Q: The target is a putative oxidoreductase from Actinomycetes, possibly just one domain of it: MATSVELLGPIREVGLPEGRIRYHERGEGPPIVFVHGIIANADVWRHIVPALAQRYRCITPDWPLGEHVLPMRVGTDFSLFGLADLVDRMLAALVLNEVTMVGNDTGGAICQAVAALHPKRLARLVLTPCEAFDNFLPLPIKHLQMFGRTPAGLMGASR

The starting binder is a nanobody, numbered sequentially along its chain: QVQLVETGGGLVQAGGSLRLSCAASGNISSLNFVGWYRQAPGKQRELVAAILRSGEIGYADSVQGRFTISRDNAKNAVYLQMNSLTPEDTAVYFCNALLVPEVIEGRFYLYWGQGTQVTVSS

Co-folded model of the target and the binder:
């Protein structure tokens, strides 16, 4: 059984005013930052990241949405706008630009708020369906119901 | 191109109410994010309220409980109901929209209205 480190890459941490954020990093190239939904963590991306990391720098943080290990400081703003600010601060701390953000469910809402409030570091948004937390892990499987058609369809057909 | 037109601004006494309207040239229901920003003289533009295509809503702390954003797909408009206004709410209010047209490319587009003046007298 493959571990999160084997699938998502080594664990790292970044310090922000709100607290420390744990994240995995795997691959090199244009950065992709993933935003999972409520009551989830980076592990939801384990079926996607190994393929993407062949061409992209995949950064999968444990955002403070219920299953994060590292506690945030008292007074942290967990509203949609506060979380968008937190995400932008992490992008700045890692000196990331031309970022593709991938988000599911509530993570998709956060990604949209980041784009509206802090578009400067973003190049692209990939928004999964509203039921994406439960379906994002099955999303490759749902597309694979049509096996042999478009494995690239999982990522949008950027060929 | 999406065009956004704001209406409903004007002069109001402190404690009063105004309702701003943002009309879009296309279907407003197709916009992923519609937000109200404001900019007072000499200050940075700030996002005060937003409504997502999914129906999720956000507010800035400074307007929480006093402002209500809503979307009416039949009237093709997003509204900002502003209650308990104070002179500090005086600003030009802008409608803004985010469109993410196709997942395949991941491109996104931001559109701005021209703004409507809200002036709250003491």
């Amino acid at each position: 059984m493959a571990t999160s480190v084997e699938l998502l890459g080594p664990i790292r941490e970044v310090g922000l005013p709100e607290g420390r954020i744990r994240y995995h990093e795997r691959g090199e190239g244009p950065p992709i930052v993933f935003v999972h939904g409520i009551i989830a963590n980076a592990d939801v991306w384990r079926h996607i990241v190994p393929a993407l990391a062949q061409r992209y720098r995949c950064i999968t943080p444990d955002w403070p949405l219920g299953e994060h290990v590292l506690p945030m400081r008292v007074g942290t703003d967990f509203s949609l706008f506060g979380l968008a600010d937190l995400v932008d601060r992490m992008l700045a701390a890692l000196v990331l630009n031309e970022v593709t953000m991938v988000g599911n469910d509530t993570g998709g809402a956060i990604c949209q708020a980041v784009a509206a409030l802090h578009p400067k570091r973003l190049a692209r948004l990939v928004l999964t369906p509203c039921e994406a937390f439960d379906n994002f892990l099955p999303l490759p499987i749902k597309h694979l119901q049509m096996f042999g058609r478009t494995p690239a369809g999982l990522m949008g057909a950027s060929r | 191109q999406v065009q956004l037109v704001e209406t409903g601004g004007g002069l109001v006494q402190a404690g009063g109410s105004l309702r701003l309207s943002c009309a879009a040239s296309g279907n407003i229901s197709s916009l992923n994010f519609v937000g109200w920003y404001r900019q007072a003289p000499g200050k940075q533009r700030e996002l005060v309220a937003a409504i997502l295509r999914s129906g999720e809503i956000g507010y800035a702390d400074s307007v929480q409980g006093r402002f209500t954003i809503s979307r009416d797909n039949a009237k093709n408009a997003v509204y900002l109901q502003m209650n308990s206004l104070t002179p500090e709410d005086t600003a030009v209010y802008f409608c803004n929209a985010l469109l993410v047209p196709e997942v395949i490319e991941g491109r996104f587009y931001l559109y701005w209205g021209q703004g409507t003046q809200v002036t709250v007298s003491s």

Where does it sit?

A: It covers a largely nonpolar patch. On the target's helices, binder F33 (CDR1) rests against Q112, A113 and A116, L52 (CDR2) against A109 and Q112, and L98 (CDR3) against Q112 and A115. Binder L47 and A50 meet target F81, while framework Y37 hydrogen-bonds to the backbone of target A116. CDR3 also reaches the target strand around L125 and the loop before it. All structures and outcomes here are computed, and none has been tested experimentally.

Q: One mutant carries V103→I and L110→I in CDR3. V103 grazes target V126 and L127, and L110 lies against target P119. How does it fare?

A: The calculation disfavors it relative to the start, which remains the running best. The pose shifts, I103 packs against target L127, and I110 still meets P119. These contacts do not explain the loss.

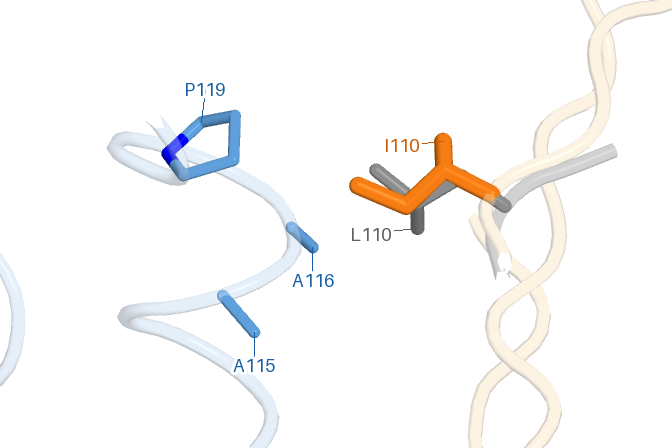
L110→I beside target A115, A116 and P119, with the old side chain gray, the new one orange and target residues blue. Throughout, dashed lines are the polar contacts of just the one model drawn; only those that persist from model to model count as bonds in the text.

Q: What about V100→L with I104→P? In CDR3, V100 brushes target L125 and L127, and I104 just reaches target M155.

A: Predicted affinity is lower. In a shifted pose, L100 packs on both target leucines, while P104 has no lasting contact. Proline may constrain the loop awkwardly, though either edit could be responsible.

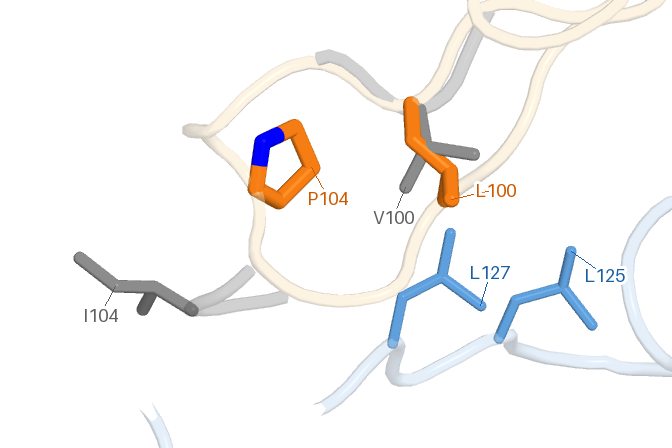
V100→L and I104→P with target L125 and L127, the old binder overlaid on the new pose.

Q: Take S54→T and L98→N. S54 in CDR2 has no stable partner, while L98 sits against target Q112 and A115.

A: The pair is predicted to be highly damaging, and no reliable pose emerges. Asparagine puts a shorter, polar group where leucine supplied nonpolar packing, a plausible cause that cannot be separated from T54.

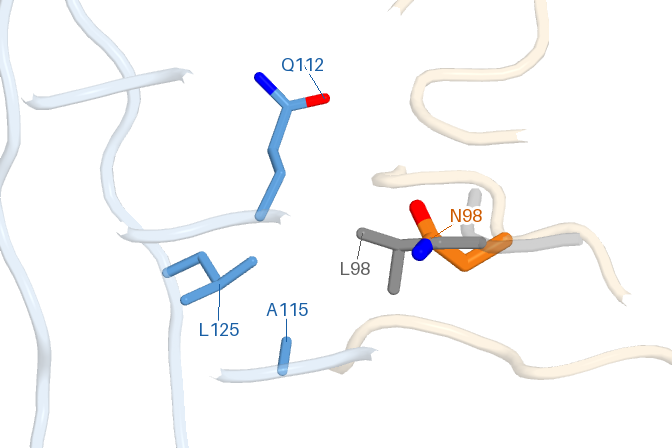
L98→N placed on the earlier pose, near target Q112, A115 and L125.

Q: Suppose L98→I, at that same contact, comes with E56→G in CDR2, where the glutamate skims target A109.

A: The modelled interface deteriorates sharply, leaving the binder's placement uncertain. Isoleucine is as nonpolar as leucine but branches nearer the backbone, so shape may matter here. Glycine could also loosen CDR2.

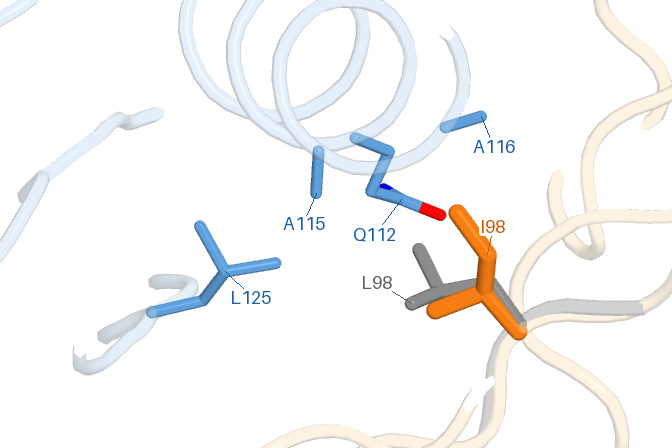
L98→I placed on the earlier pose, near target Q112, A115 and A116.

Q: And G106→A with F108→T, both in CDR3? G106 forms a backbone hydrogen bond with target L125, and F108 nestles among target A115 and L122 through L125.

A: Predicted affinity is far lower, with no dependable pose. Threonine probably cannot fill the ring's space, and even alanine's methyl might disturb the backbone pairing.

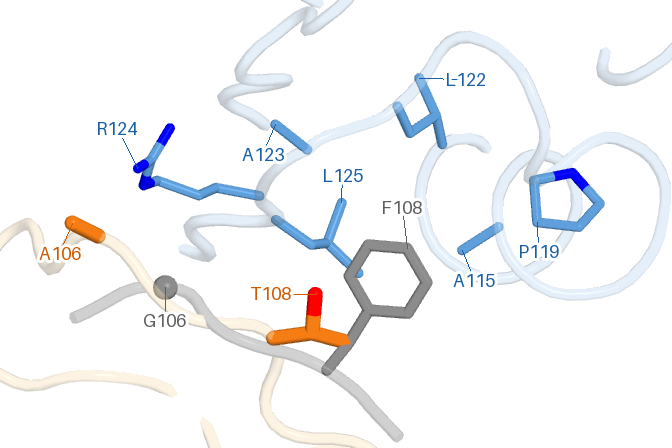
G106→A and F108→T near target A115, P119 and L122 through L125.

Q: Consider F33→E and L98→A. The old residues together cover target Q112, A113, A115 and A116.

A: The calculation strongly disfavors this mutant and cannot place it with confidence. Two large nonpolar side chains leave the same helix face, and one gives way to a charge that would likely be costly to bury.

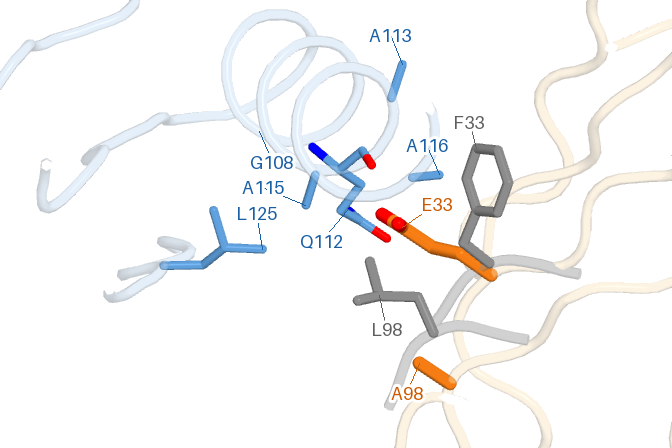
F33→E and L98→A placed on the earlier pose, near target Q112, A113, A115 and A116.

Q: What happens with G106→N and R107→H? G106 pairs with the backbone of target L125, and its CDR3 neighbor R107 has no consistent contact.

A: Predicted affinity decreases steeply, and the pose is unresolved. Position 106 may need glycine's small size or backbone freedom, although histidine could contribute to the loss.

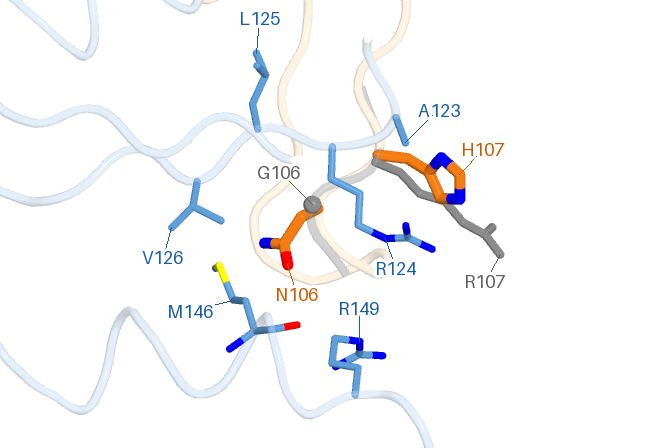
G106→N and R107→H near target A123, R124, L125 and V126.

Q: Another mutant has V100→I and P101→V in CDR3. V100 only grazes target L125 and L127, and P101 has no steady partner.

A: This is predicted to be advantageous, and it becomes the running best. The pose shifts and I100 packs against both leucines, while V101 stays out of contact. Extra nonpolar bulk suits that surface, but L100 reaches it too, in a disfavored mutant. Isoleucine's shape or the removal of proline may therefore be what counts.

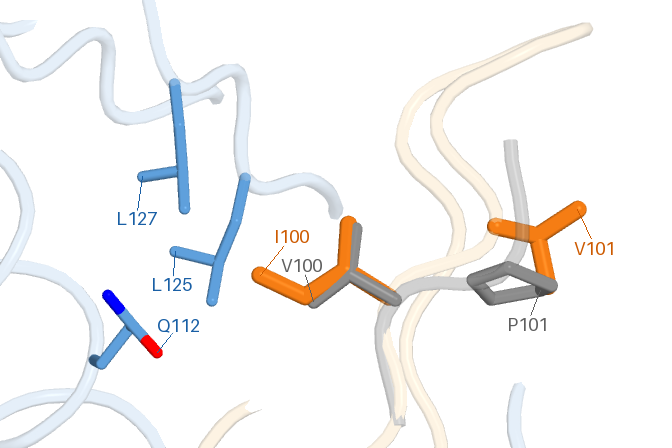
V100→I and P101→V with target Q112, L125 and L127, the old binder overlaid on the new pose.

Q: On that background, what of L52→W and E56→M in CDR2? L52 meets target A109 and Q112, and E56 lightly touches target T106 and A109.

A: The modelled interface improves, so both edits join the running best. W52 keeps leucine's contacts, adds target L80 and hydrogen-bonds to the backbone of A109. M56 packs on L80 and A109 as well. Together they probably cover this nonpolar patch better than a leucine and a charged glutamate can. As the pose shifts, binder N96 gains a hydrogen bond to the backbone of target A116, Y37 loses its own, and binder L110 picks up contact with A116.

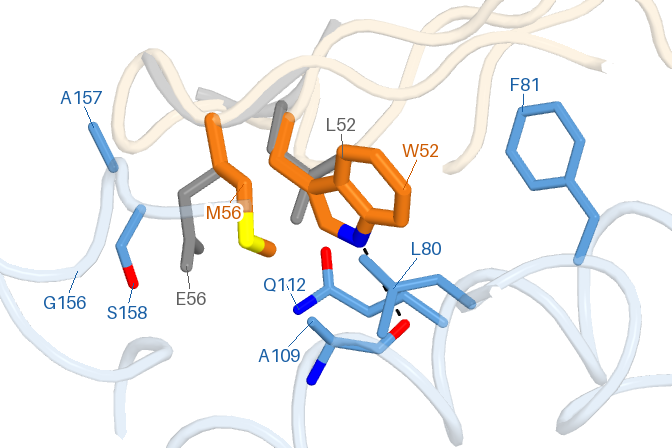
L52→W and E56→M with target L80, F81, A109 and Q112, the old binder overlaid on the new pose.

Q: Now take G58→A in CDR2 and N96→Q in CDR3. G58 scarcely reaches target F81, and N96 bonds to the backbone of target A116.

A: Predicted affinity increases, making this the running best. A58 packs against target L80 and F81, its methyl seemingly filling a small gap. The longer Q96 keeps the hydrogen bond and also packs on A116. The pose adjusts: Y37 regains its bond, binder F33 loses target Q112 and A113, and binder L110 loses A116. Either edit, or both, may supply the gain.

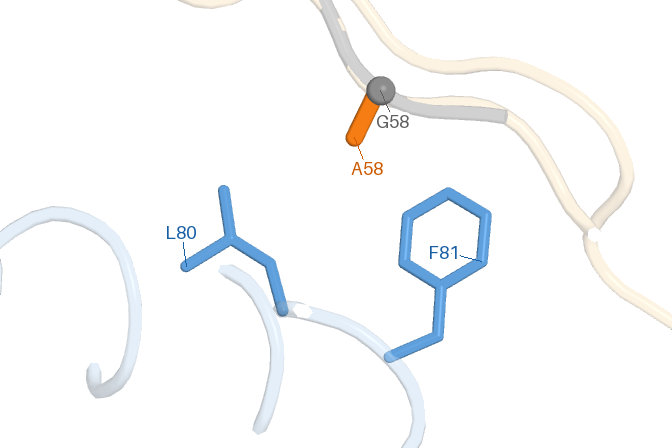
G58→A beside target L80 and F81.

Q: How about Q96→V with I104→T? Q96 bonds to and packs on target A116, whereas I104 now has no regular contact.

A: The calculation disfavors the pair. V96 loses hold of the target, and T104 only brushes target R124. Valine has no amide to offer a hydrogen bond, which likely matters. The shifted pose also brings binder D61 near target D77, two negative charges.

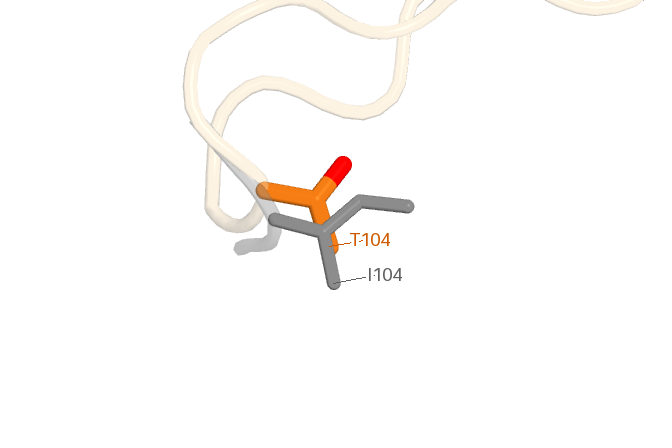
I104→T, the old binder overlaid on the new pose, with no target residue close enough to draw.

Q: What do Y59→R and F108→S do? Y59 in CDR2 skims target F81, and F108 contacts target A115, P119 and L122 through L125.

A: Predicted affinity falls drastically, and no credible pose remains. Like threonine, serine is small and polar and would probably leave the ring's pocket empty. The new charge near F81 may add to the cost.

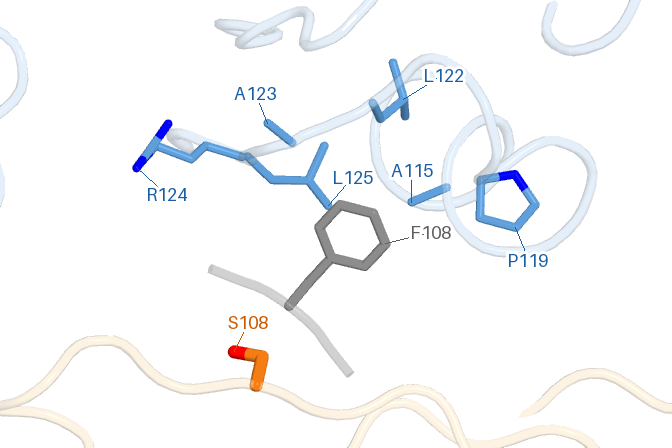
F108→S placed on the earlier pose, among target A115, P119 and L122 through L125.

Q: Consider A50→K and G106→P. A50 in CDR2 sits against target F81, and G106 makes the backbone bond to target L125.

A: These edits are predicted to be severely damaging, with no trustworthy placement. Lysine brings length and charge to a close nonpolar contact. Proline restricts the backbone and lacks an amide hydrogen, so it could spoil the strand pairing. Either might suffice.

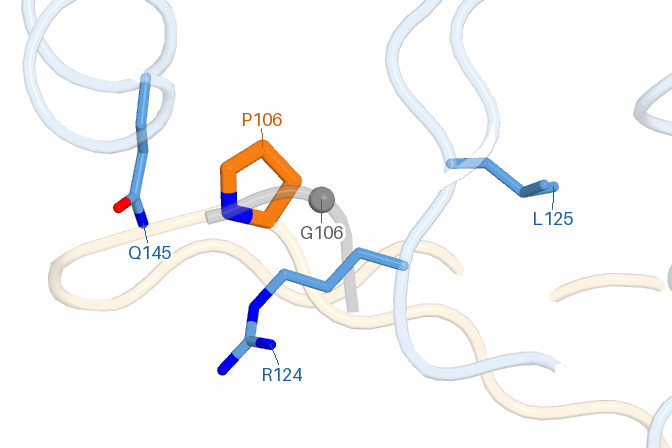
G106→P placed on the earlier pose, near target R124 and L125.

Q: And V103→S with R107→L in CDR3? V103 now has no stable contact, and R107 lies near the similarly charged target R124.

A: The modelled interface deteriorates greatly, and the binder has no well-defined position. The contacts offer no explanation, since removing a repulsion might be expected to help. Perhaps these residues support the loop's shape.

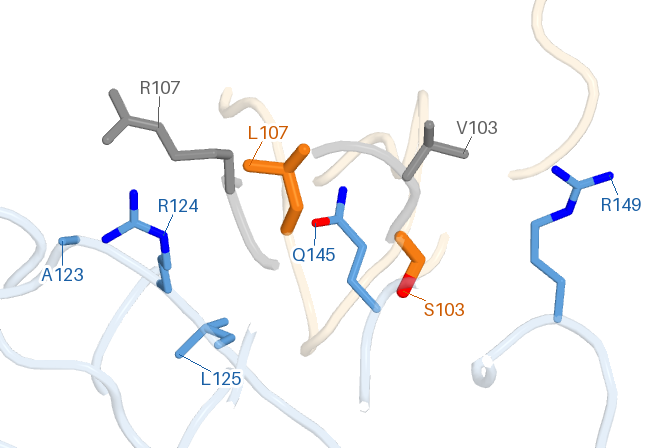
V103→S and R107→L placed on the earlier pose, near target A123, R124 and L125.

Q: What about L98→I, this time with I100→R? L98 packs on target Q112 and A115, and I100 on target L125 and L127.

A: Predicted affinity is much lower, again without a reliable pose. Arginine's charge seems ill suited to two leucines. Both mutants containing I98 fare badly, but each carries a second edit.

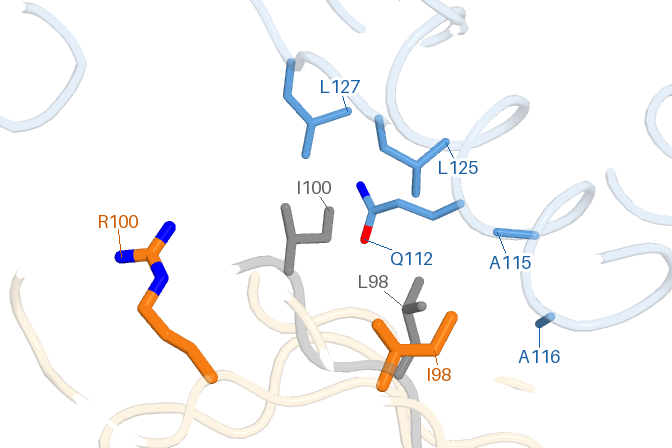
L98→I and I100→R placed on the earlier pose, near target Q112, A115, L125 and L127.

Q: Suppose the edits are N32→Y and L98→F. N32 in CDR1 grazes target Q112 and L127, next to L98's contact with target Q112 and A115.

A: The calculation disfavors this heavily and finds no convincing pose. Two added rings may overcrowd the space around Q112.

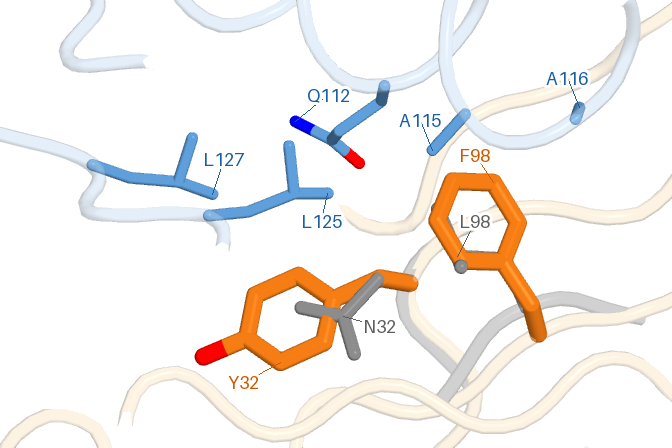
N32→Y and L98→F placed on the earlier pose, near target Q112, A115 and L127.

Q: Take A58→G and L98→E. A58 rests on target L80 and F81, and L98 on target Q112 and A115.

A: Predicted affinity decreases, and the binder adopts a different pose. G58 barely reaches L80 and F81. E98 packs on Q112 and hydrogen-bonds to it, but loses A115. The new bond apparently does not make up for the reduced nonpolar packing at the two positions.

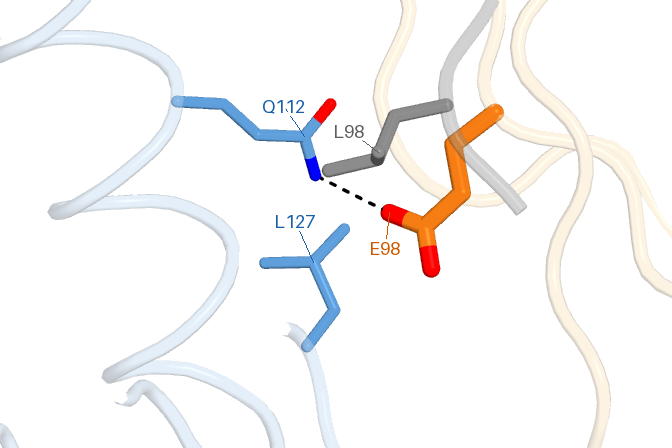
L98→E with target Q112 and L127, the old binder overlaid on the new pose.

Q: Which design is best overall?

A: It is the one carrying L52→W, E56→M, G58→A, N96→Q, V100→I and P101→V. The calculation favors it greatly over the start and models its interface with confidence. Its sequence is: QVQLVETGGGLVQAGGSLRLSCAASGNISSLNFVGWYRQAPGKQRELVAAIWRSGMIAYADSVQGRFTISRDNAKNAVYLQMNSLTPEDTAVYFCQALLIVEVIEGRFYLYWGQGTQVTVSS

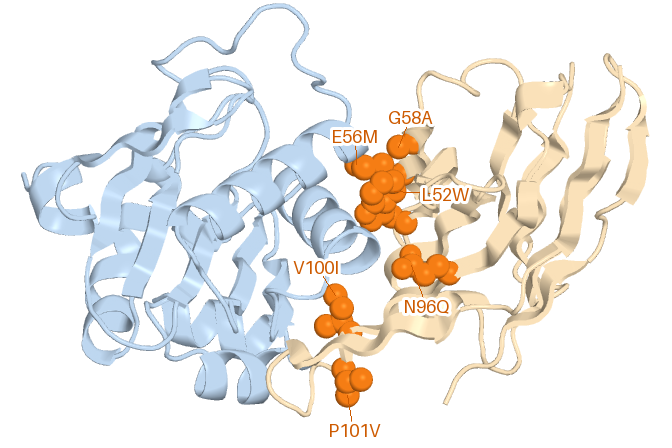
The final complex, with the target pale blue, the binder pale orange and side chains that differ from the start as orange spheres.

Q: What does this target want from a binder?

A: The predictions favor nonpolar coverage held in place by hydrogen bonds to the target's backbone. Around target L80, F81 and A109, that means large side chains at binder 52 and 56, here tryptophan and methionine, with small alanines at 50 and 58 and framework L47 alongside. At target A116, they favor an amide at binder 96, supported by Y37 and F33.

In CDR3, the favored arrangement has leucine at 98 against target Q112 and A115, isoleucine at 100 against target L125 and L127, glycine at 106 pairing with the strand, and phenylalanine at 108 filling the neighboring pocket. Binder E105 adds a salt bridge to target R124.

The predictions argue against replacing L98 or G106, putting small polar residues at 108, and introducing charge at 33, 50 or 100. Even CDR3 residues with little contact may matter. Because every mutant carries two edits, each single-position preference remains an inference.